# Reading the interface of a minibinder against HU-beta

The starting design was a 76-residue helical minibinder, modeled with its first and third helices lying against the bacterial DNA-binding protein HU-beta.

Target sequence: MNKSELITAIAERSELTKADAGRALDALMEIVKDRLKHNEDVALVGFGTFTARKRAARTGRNPRTNEEIKINASNVPAFKAGKALKDHLN

Starting binder: MSERQKAYRKLLKGLAGILSIIFKDLGVTLKELDAVAERVLKRVDEDTTSKDVVMDMIAEVNKKVEEKKAELAANQ

Backbone model:
């Protein structure tokens, strides 16, 4: 399912036009991106939490050359599924 | 209703639709989320941004979901 198909499904379930459903989806996605950029979670209680985790800078070794390499720190986006969502899958 | 309020109502109604899909299995209905959307809309003023509207809707829906979870736990 791509974004366009998702928008159509949202519009049908919410009895909105595709344009209105698309705007709502875009607004939700933009707020998640903005919050994660500032290391603030977006929680949907019972469903899951959009979060960002920092991965520290570290050193490792190239297994082919055995040369030391530096691995830079980064912000890594993640989704932590809630119990209800996990239970629904099984 | 101003054009701004009309735009925010459409945004909030769309969010209600999305969130009703997400929370269907927890017993939160579209009708309940439409009511939440109306409460959020009434708090909109001239300083309110679309980001504020989205965050307020999410916070109110999470509160509704917590209430549903507490009711289920109390009835076990």
């Amino acid at each position: 399912m791509n974004k366009s198909e998702l928008i159509t499904a949202i519009a049908e379930r919410s009895e909105l036009t595709k344009a209105d459903a698309g705007r709502a989806l875009d607004a939700l996605m933009e707020i998640v991106k903005d919050r994660l950029k500032h290391n603030e979670d977006v929680a949907l209680v019972g469903f899951g939490t959009f979060t960002a985790r920092k991965r520290a800078a570290r050193t490792g070794r190239n297994p082919r050359t055995n040369e030391e390499i530096k691995i830079n720190a980064s912000n890594v986006p993640a989704f932590k599924a809630g119990k209800a969502l996990k239970d629904h899958l099984n | 209703m101003s054009e701004r309020q009309k735009a925010y109502r459409k945004l909030l109604k769309g969010l209600a639709g999305i969130l009703s899909i997400i929370f269907k299995d927890l017993g939160v209905t579209l009708k309940e989320l439409d009511a939440v959307a109306e409460r959020v809309l009434k708090r909109v003023d001239e300083d309110t941004t679309s980001k504020d509207v989205v965050m307020d809707m999410i916070a109110e829906v999470n509160k509704k979901v917590e209430e549903k979870k507490a009711e289920l736990a109390a009835n076990q």

Binder helix 1 set I18 against target I10, A24 and L25, while its I22 and F23 reached the strand region around target L44 and F47. Helix 3 ran from target I31 across to target V45. Every structure here was computed, and every binding outcome is a prediction from those models rather than a measurement.

## L19F+D25T

Predicted binding moved upward with L19F+D25T. On helix 1, L19 had only grazed target L44, whereas the larger phenylalanine rested against both target L28 and L44. T25 exchanged the aspartate's hydrogen bond to target H88 for a packing contact. Better hydrophobic coverage is a plausible reason, though neither mutation was tested alone. This mutant became the current lead.

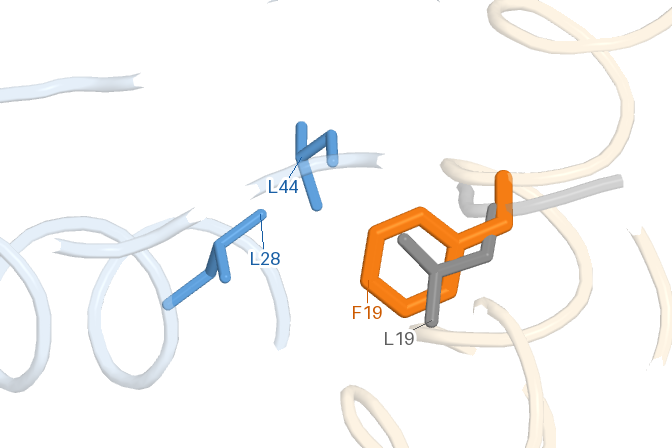
L19F beside target L28 and L44, with the old side chain in gray, the new one in orange and target residues in blue. The close-ups each come from a single predicted structure, whose polar contacts are dashed; a bond that most other predictions lack is treated as absent in the text.

## G17E

Think of G17E as a large downgrade to predicted binding. G17, on helix 1, had lightly brushed target R13 and S14, and the mutant could not be placed reliably on the target. Glycine lets helices approach closely, so glutamate probably had too little room, even with an arginine nearby. G17 stayed.

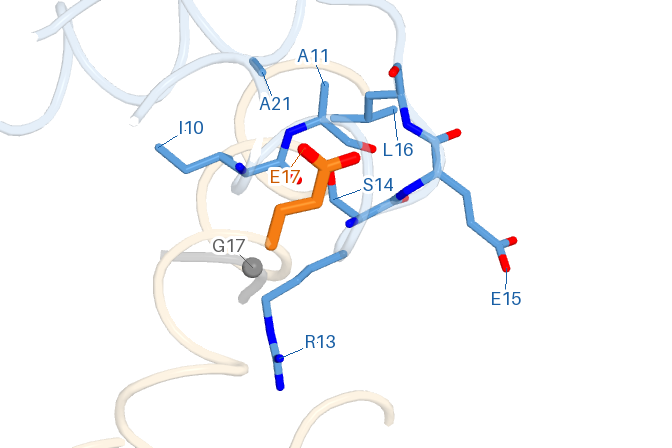
G17E laid onto the earlier design's pose, near target I10, R13, S14 and L16.

## G14H+S20W+I22W

Against G14H+S20W+I22W, the current lead was predicted to be the far better binder, and it was kept. G14 had sat close to target I10, S14, L16 and A24, S20 had hydrogen-bonded to target R13, and I22 had leaned on target F47. No dependable binding arrangement emerged. The added bulk may have crowded helix 1 off the target, but the blame cannot be divided.

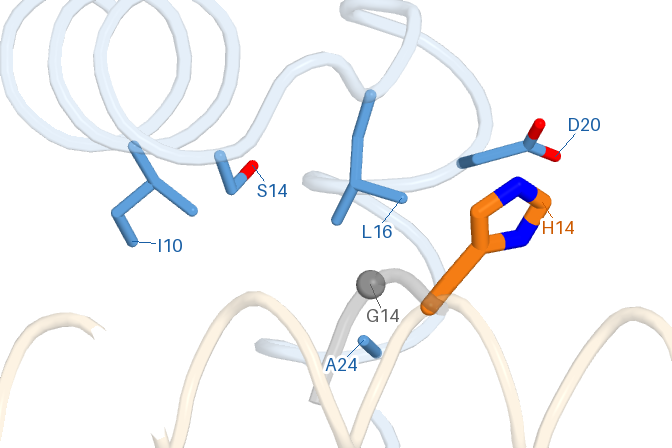
G14H among target I10, S14, L16, D20 and A24.

## L11E+I18Q

Predicted binding went sharply downward with L11E+I18Q. L11 had covered target A24, and I18 had nestled among target I10, A24, L25 and L28. The mutant had no convincing bound model and was dropped. Both replacements put polar groups against a nonpolar surface, where shedding water would probably bring little in return.

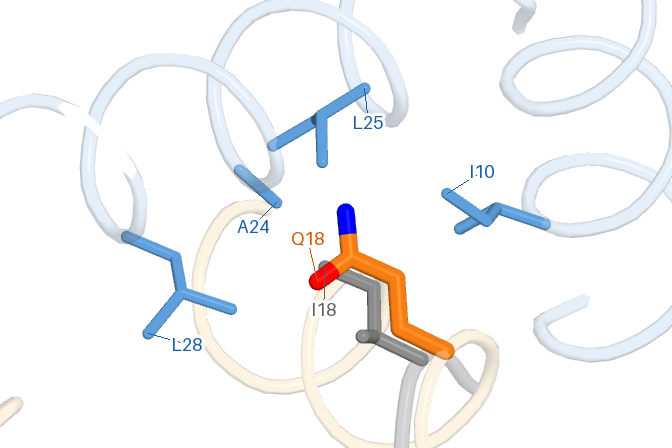
I18Q overlaid on the earlier design's pose, with target I10, A24, L25 and L28.

## F23Y

F23Y counted as an upgrade to modeled binding. In the current lead, this helix 1 phenylalanine had rested on target L44. Tyrosine extended the contact across target V45, G46 and F47 and hydrogen-bonded to the backbone of V45. Its hydroxyl likely suited a site where backbone groups lie beside hydrophobic side chains. Elsewhere, binder K13 gained a backbone hydrogen bond to target S14, while F19 lost contact with target L28. Y23 was carried forward.

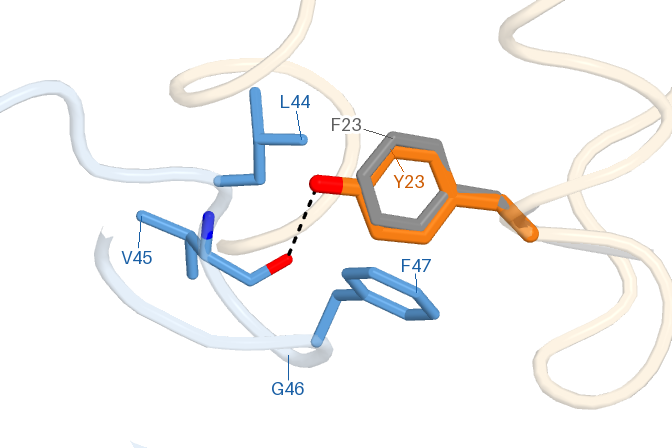
F23Y alongside target L44, V45, G46 and F47.

## Y23W

With Y23W, the current lead was expected to remain the better binder. Tryptophan kept the hydrogen bond to the backbone of target V45 but lost target G46 and F47, and binder F19 replaced I58 in contacting target L28. A hydrogen bond alone was apparently not enough, and the ring's shape probably mattered too. Tyrosine stayed.

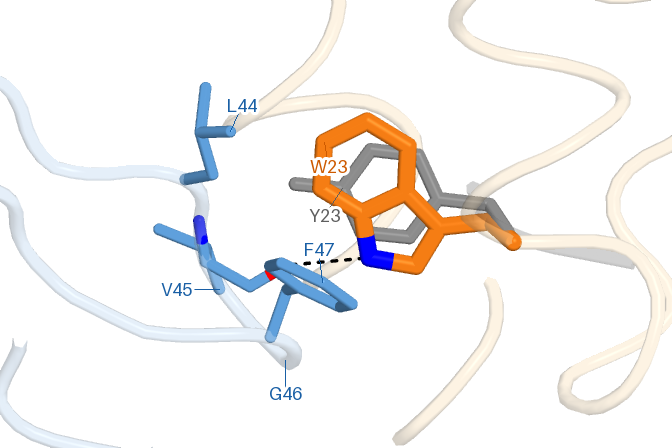
Y23W with target L44, V45, G46 and F47.

## I18E

For I18E, the direction of predicted binding was steeply downward. The isoleucine had filled the patch formed by target I10, A24, L25 and L28, and with glutamate no trustworthy pose was found. Burying a charge is costly, and this result, like the earlier mutant containing I18Q, fits a need for a hydrophobic side chain here. I18 was retained.

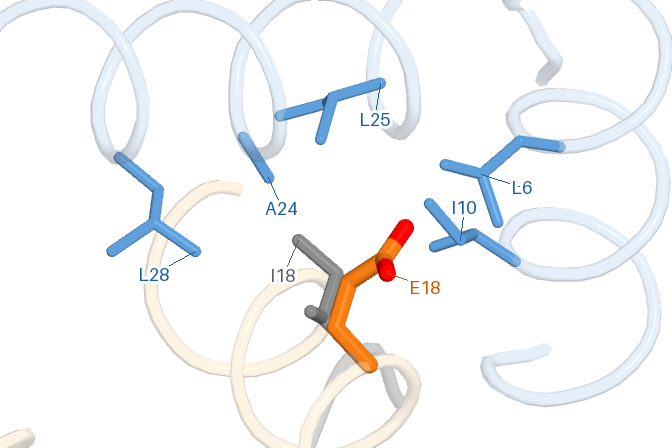
I18E placed on the earlier design's pose, among target L6, I10, A24, L25 and L28.

## L11F+S20W

Think of L11F+S20W as a major downgrade in the predictions. F11 kept target A24 and added A27, while W20 lay against target R13 in place of serine's hydrogen bond. Binder K10 lost its salt bridge to target D20, and Y23 lost touch with target G46. The larger rings may have disturbed the seating of helix 1. Both mutants containing S20W fared badly, but neither isolated it. The lead was unchanged.

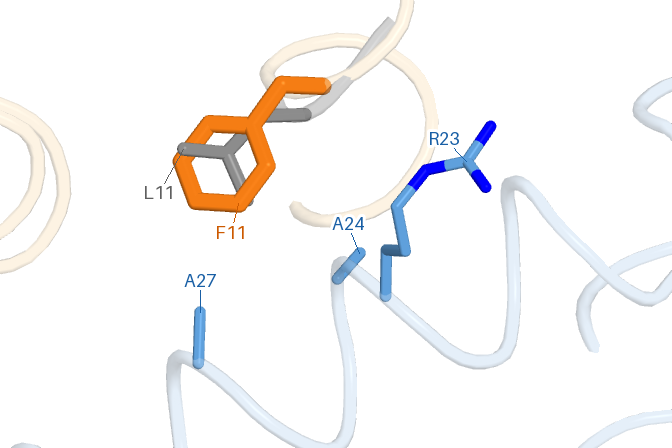
L11F near target R23, A24 and A27.

## T25Y+K51H+K69M

T25Y+K51H+K69M was predicted to outperform the current lead, and it took over that role. T25 had contacted only target H88. Tyrosine spread over target A84, L85 and H88 and hydrogen-bonded to the backbones of target G46 and L85.

On helix 3, H51 stayed against target I31 but gave up lysine's salt bridge to target D34. M69 settled onto target G46, where K69 had merely skimmed target V45. Binder F19 regained target L28 as I58 lost it, and Y23 lost target G46. The wider reach of Y25 is an appealing explanation, but the gain belongs to the whole set.

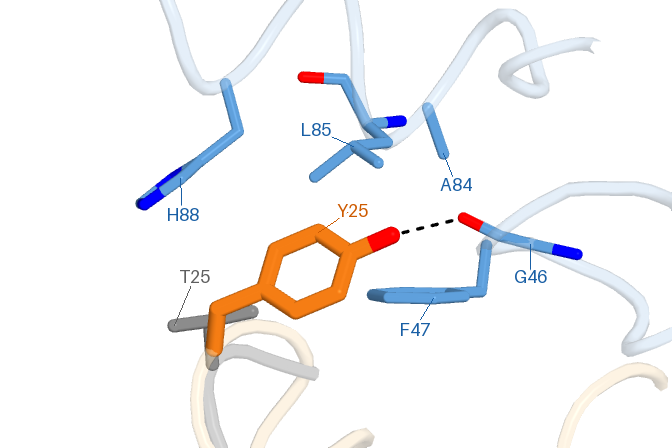
T25Y with target G46, F47, A84, L85 and H88.

## G14L+L26N

Predicted binding fell a long way with G14L+L26N, which was discarded. G14 had made only glancing contacts around target I10 and L16, as had L26 with target G46 and A84. The mutant gave no reliable complex. As in the mutant containing G14H, a side chain may have intruded where the helices needed to sit close, although the polar N26 could also have contributed.

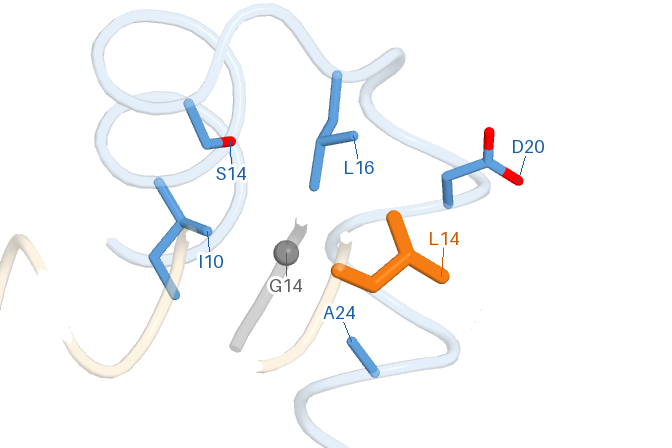
G14L among target I10, S14, L16, D20 and A24.

## Y25G

Y25G amounted to a downgrade in computed binding. Glycine kept just a faint contact with target H88, losing the packing against target A84 and L85 and the backbone hydrogen bonds. Binder F19 also came away from target L28. This suggests that the side chain at position 25 mattered, though glycine may additionally have loosened the helix. Y25 stayed.

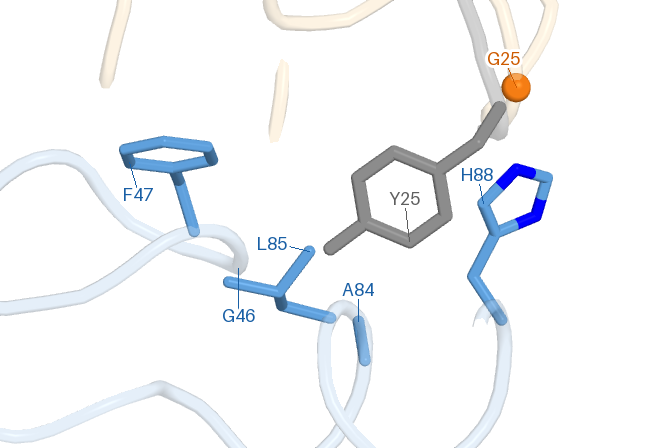
Y25G beside target G46, F47, A84, L85 and H88.

## Y23P+L30Q

Set against Y23P+L30Q, the current lead was modeled as much the better binder and held its place. Proline made no lasting contact where tyrosine had engaged target L44, V45 and F47. On helix 2, Q30 only brushed target R13, which leucine had pressed against, and elsewhere M69 lost target G46. Proline lacks a backbone NH, so it may have distorted helix 1 as well as removing the ring. The share due to L30Q is unknown.

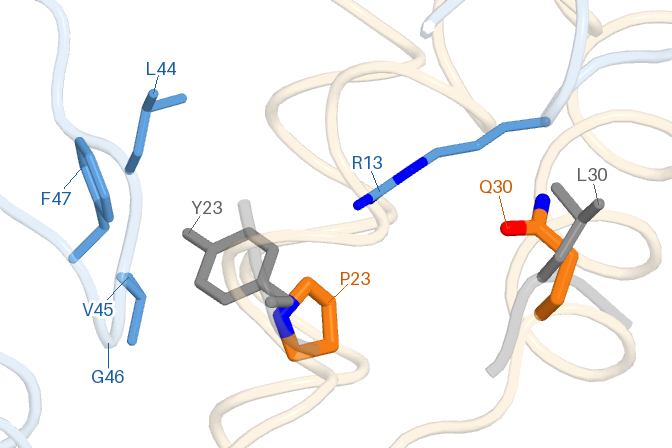
Y23P+L30Q with target R13, L44, V45, G46 and F47.

## K24E+M55A

Predicted binding rose with K24E+M55A, making it the current lead. K24 had held a positive charge near target R13, and glutamate turned that pairing into a salt bridge. On helix 3, A55 surrendered most of methionine's contact with target I31 and R35. Binder I21 and I58 picked up target I10 and L28 respectively, H51 hydrogen-bonded to target D34, and K10 lost target L16. The charge reversal is the simplest explanation, but whether M55A helped or was merely tolerated remains open.

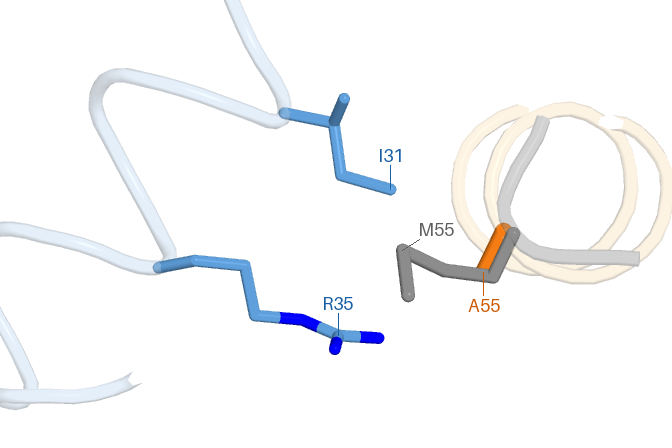
M55A next to target I31 and R35.

## Y25G+H51E

Think of Y25G+H51E as a predicted downgrade. G25 no longer held any consistent contact with the target. E51 formed a salt bridge with target R35, but faced the like charge of target D34, histidine's former hydrogen-bond partner. Binder L26 gained target G46, while K13 lost its packing against target S14 and Y23 its hydrogen bond to target L44. Y25G had already hurt an earlier lead by itself, so the effect of H51E is unclear. Neither was kept.

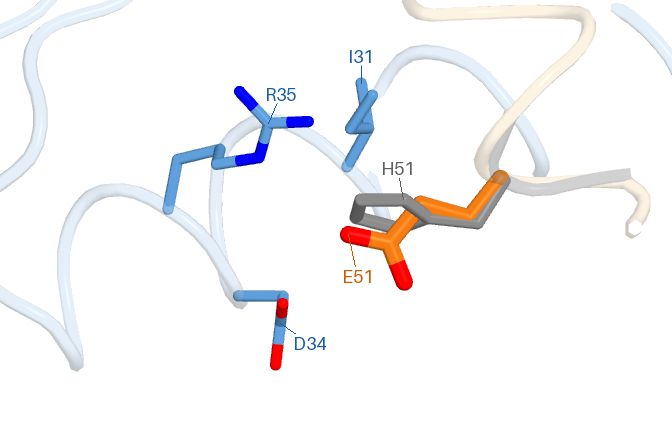
H51E near target I31, D34 and R35.

## L15M

With L15M, the current lead was roughly matched in predicted binding. Leucine and methionine both only skirted target A24 and L28, although binder V54 lost its contact with L28. A swap between similarly sized hydrophobic residues probably mattered little at this lightly engaged helix 1 position. L15 was kept.

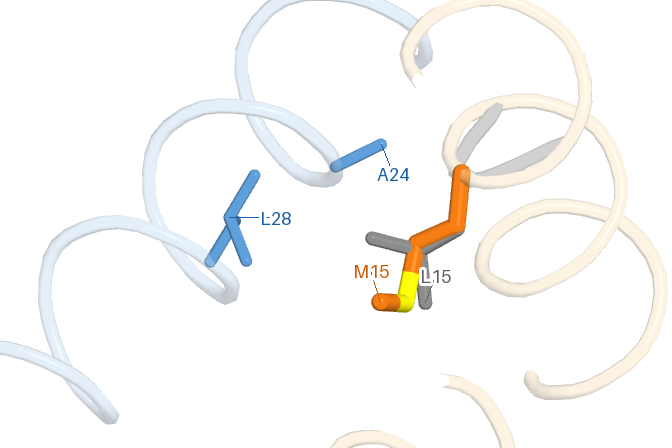
L15M beside target A24 and L28.

## L30I+V54W

Expected binding dropped sharply with L30I+V54W, leaving the lead in place. I30 preserved the contact with target R13. On helix 3, V54 had fitted against target A27, L28 and I31, but tryptophan retained only I31. Binder I58 lost target L28, H51 lost its hydrogen bond to target D34, and K13 lost its packing against target S14, though S20 gained a backbone hydrogen bond to target R13. An oversized W54 may have propped the surfaces apart, but it was not tested alone.

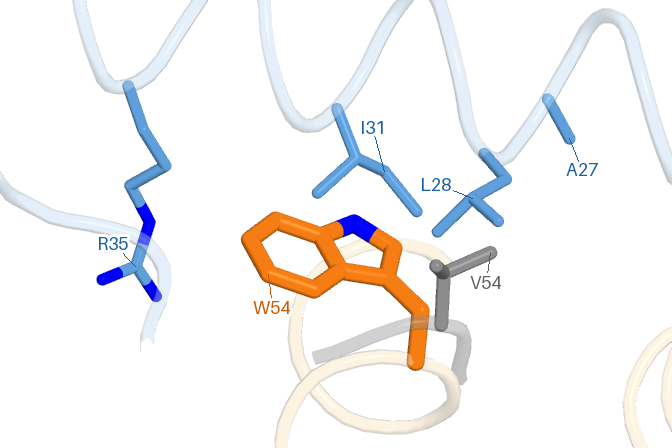
V54W with target A27, L28, I31 and R35.

## Y25F+L26M

Y25F+L26M came out as a neutral change for predicted binding. F25 still covered target A84, L85 and H88, without tyrosine's hydrogen bonds. M26 made firmer contact with target A84 than leucine had, and M69 lost target G46. The ring may therefore matter more than the hydroxyl at position 25, unless M26 compensated for the loss. The current lead was retained.

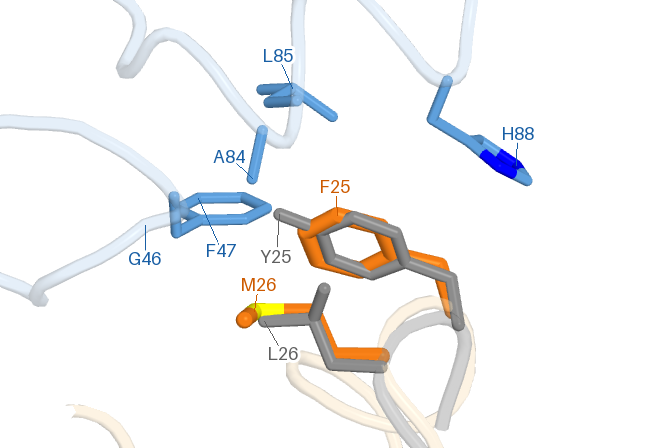
Y25F+L26M among target G46, F47, A84, L85 and H88.

## The final design and what HU-beta wants

The best design overall was the lead established by K24E+M55A. It differed from the start by L19F+F23Y+K24E+D25Y+K51H+M55A+K69M and was predicted to bind far better, with a confidently modeled interface.

Final binder: MSERQKAYRKLLKGLAGIFSIIYEYLGVTLKELDAVAERVLKRVDEDTTSHDVVADMIAEVNKKVEEKMAELAANQ

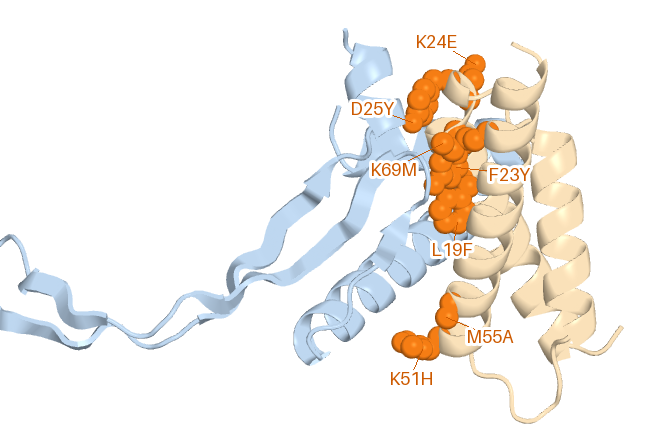
The whole final complex, with the target in pale blue, the binder in pale orange and side chains that differ from the start as orange spheres.

The predictions favor a closely fitted hydrophobic center: binder I18 against target I10, A24, L25 and L28, F19 against target L44, I22 against target F47, and a compact V54 beside target A27, L28 and I31. At binder position 23 they prefer tyrosine to phenylalanine or tryptophan, probably because it combines backbone hydrogen bonding with reach to target F47. At position 25 they favor an aromatic ring over target A84, L85 and H88. Around that center, the best model matched charges, pairing E24 with target R13 and K10 with target D20.

They argue against a charge at binder position 18, against stripping the ring from 25, and against replacing G17 with something as large as glutamate. With less certainty, because these mutations came in combinations, they also disfavor bulk at 14, 20 and 54 and proline at 23. In the models, this target favors a binder that stays small where the helices meet and puts its aromatic rings where there is surface to cover.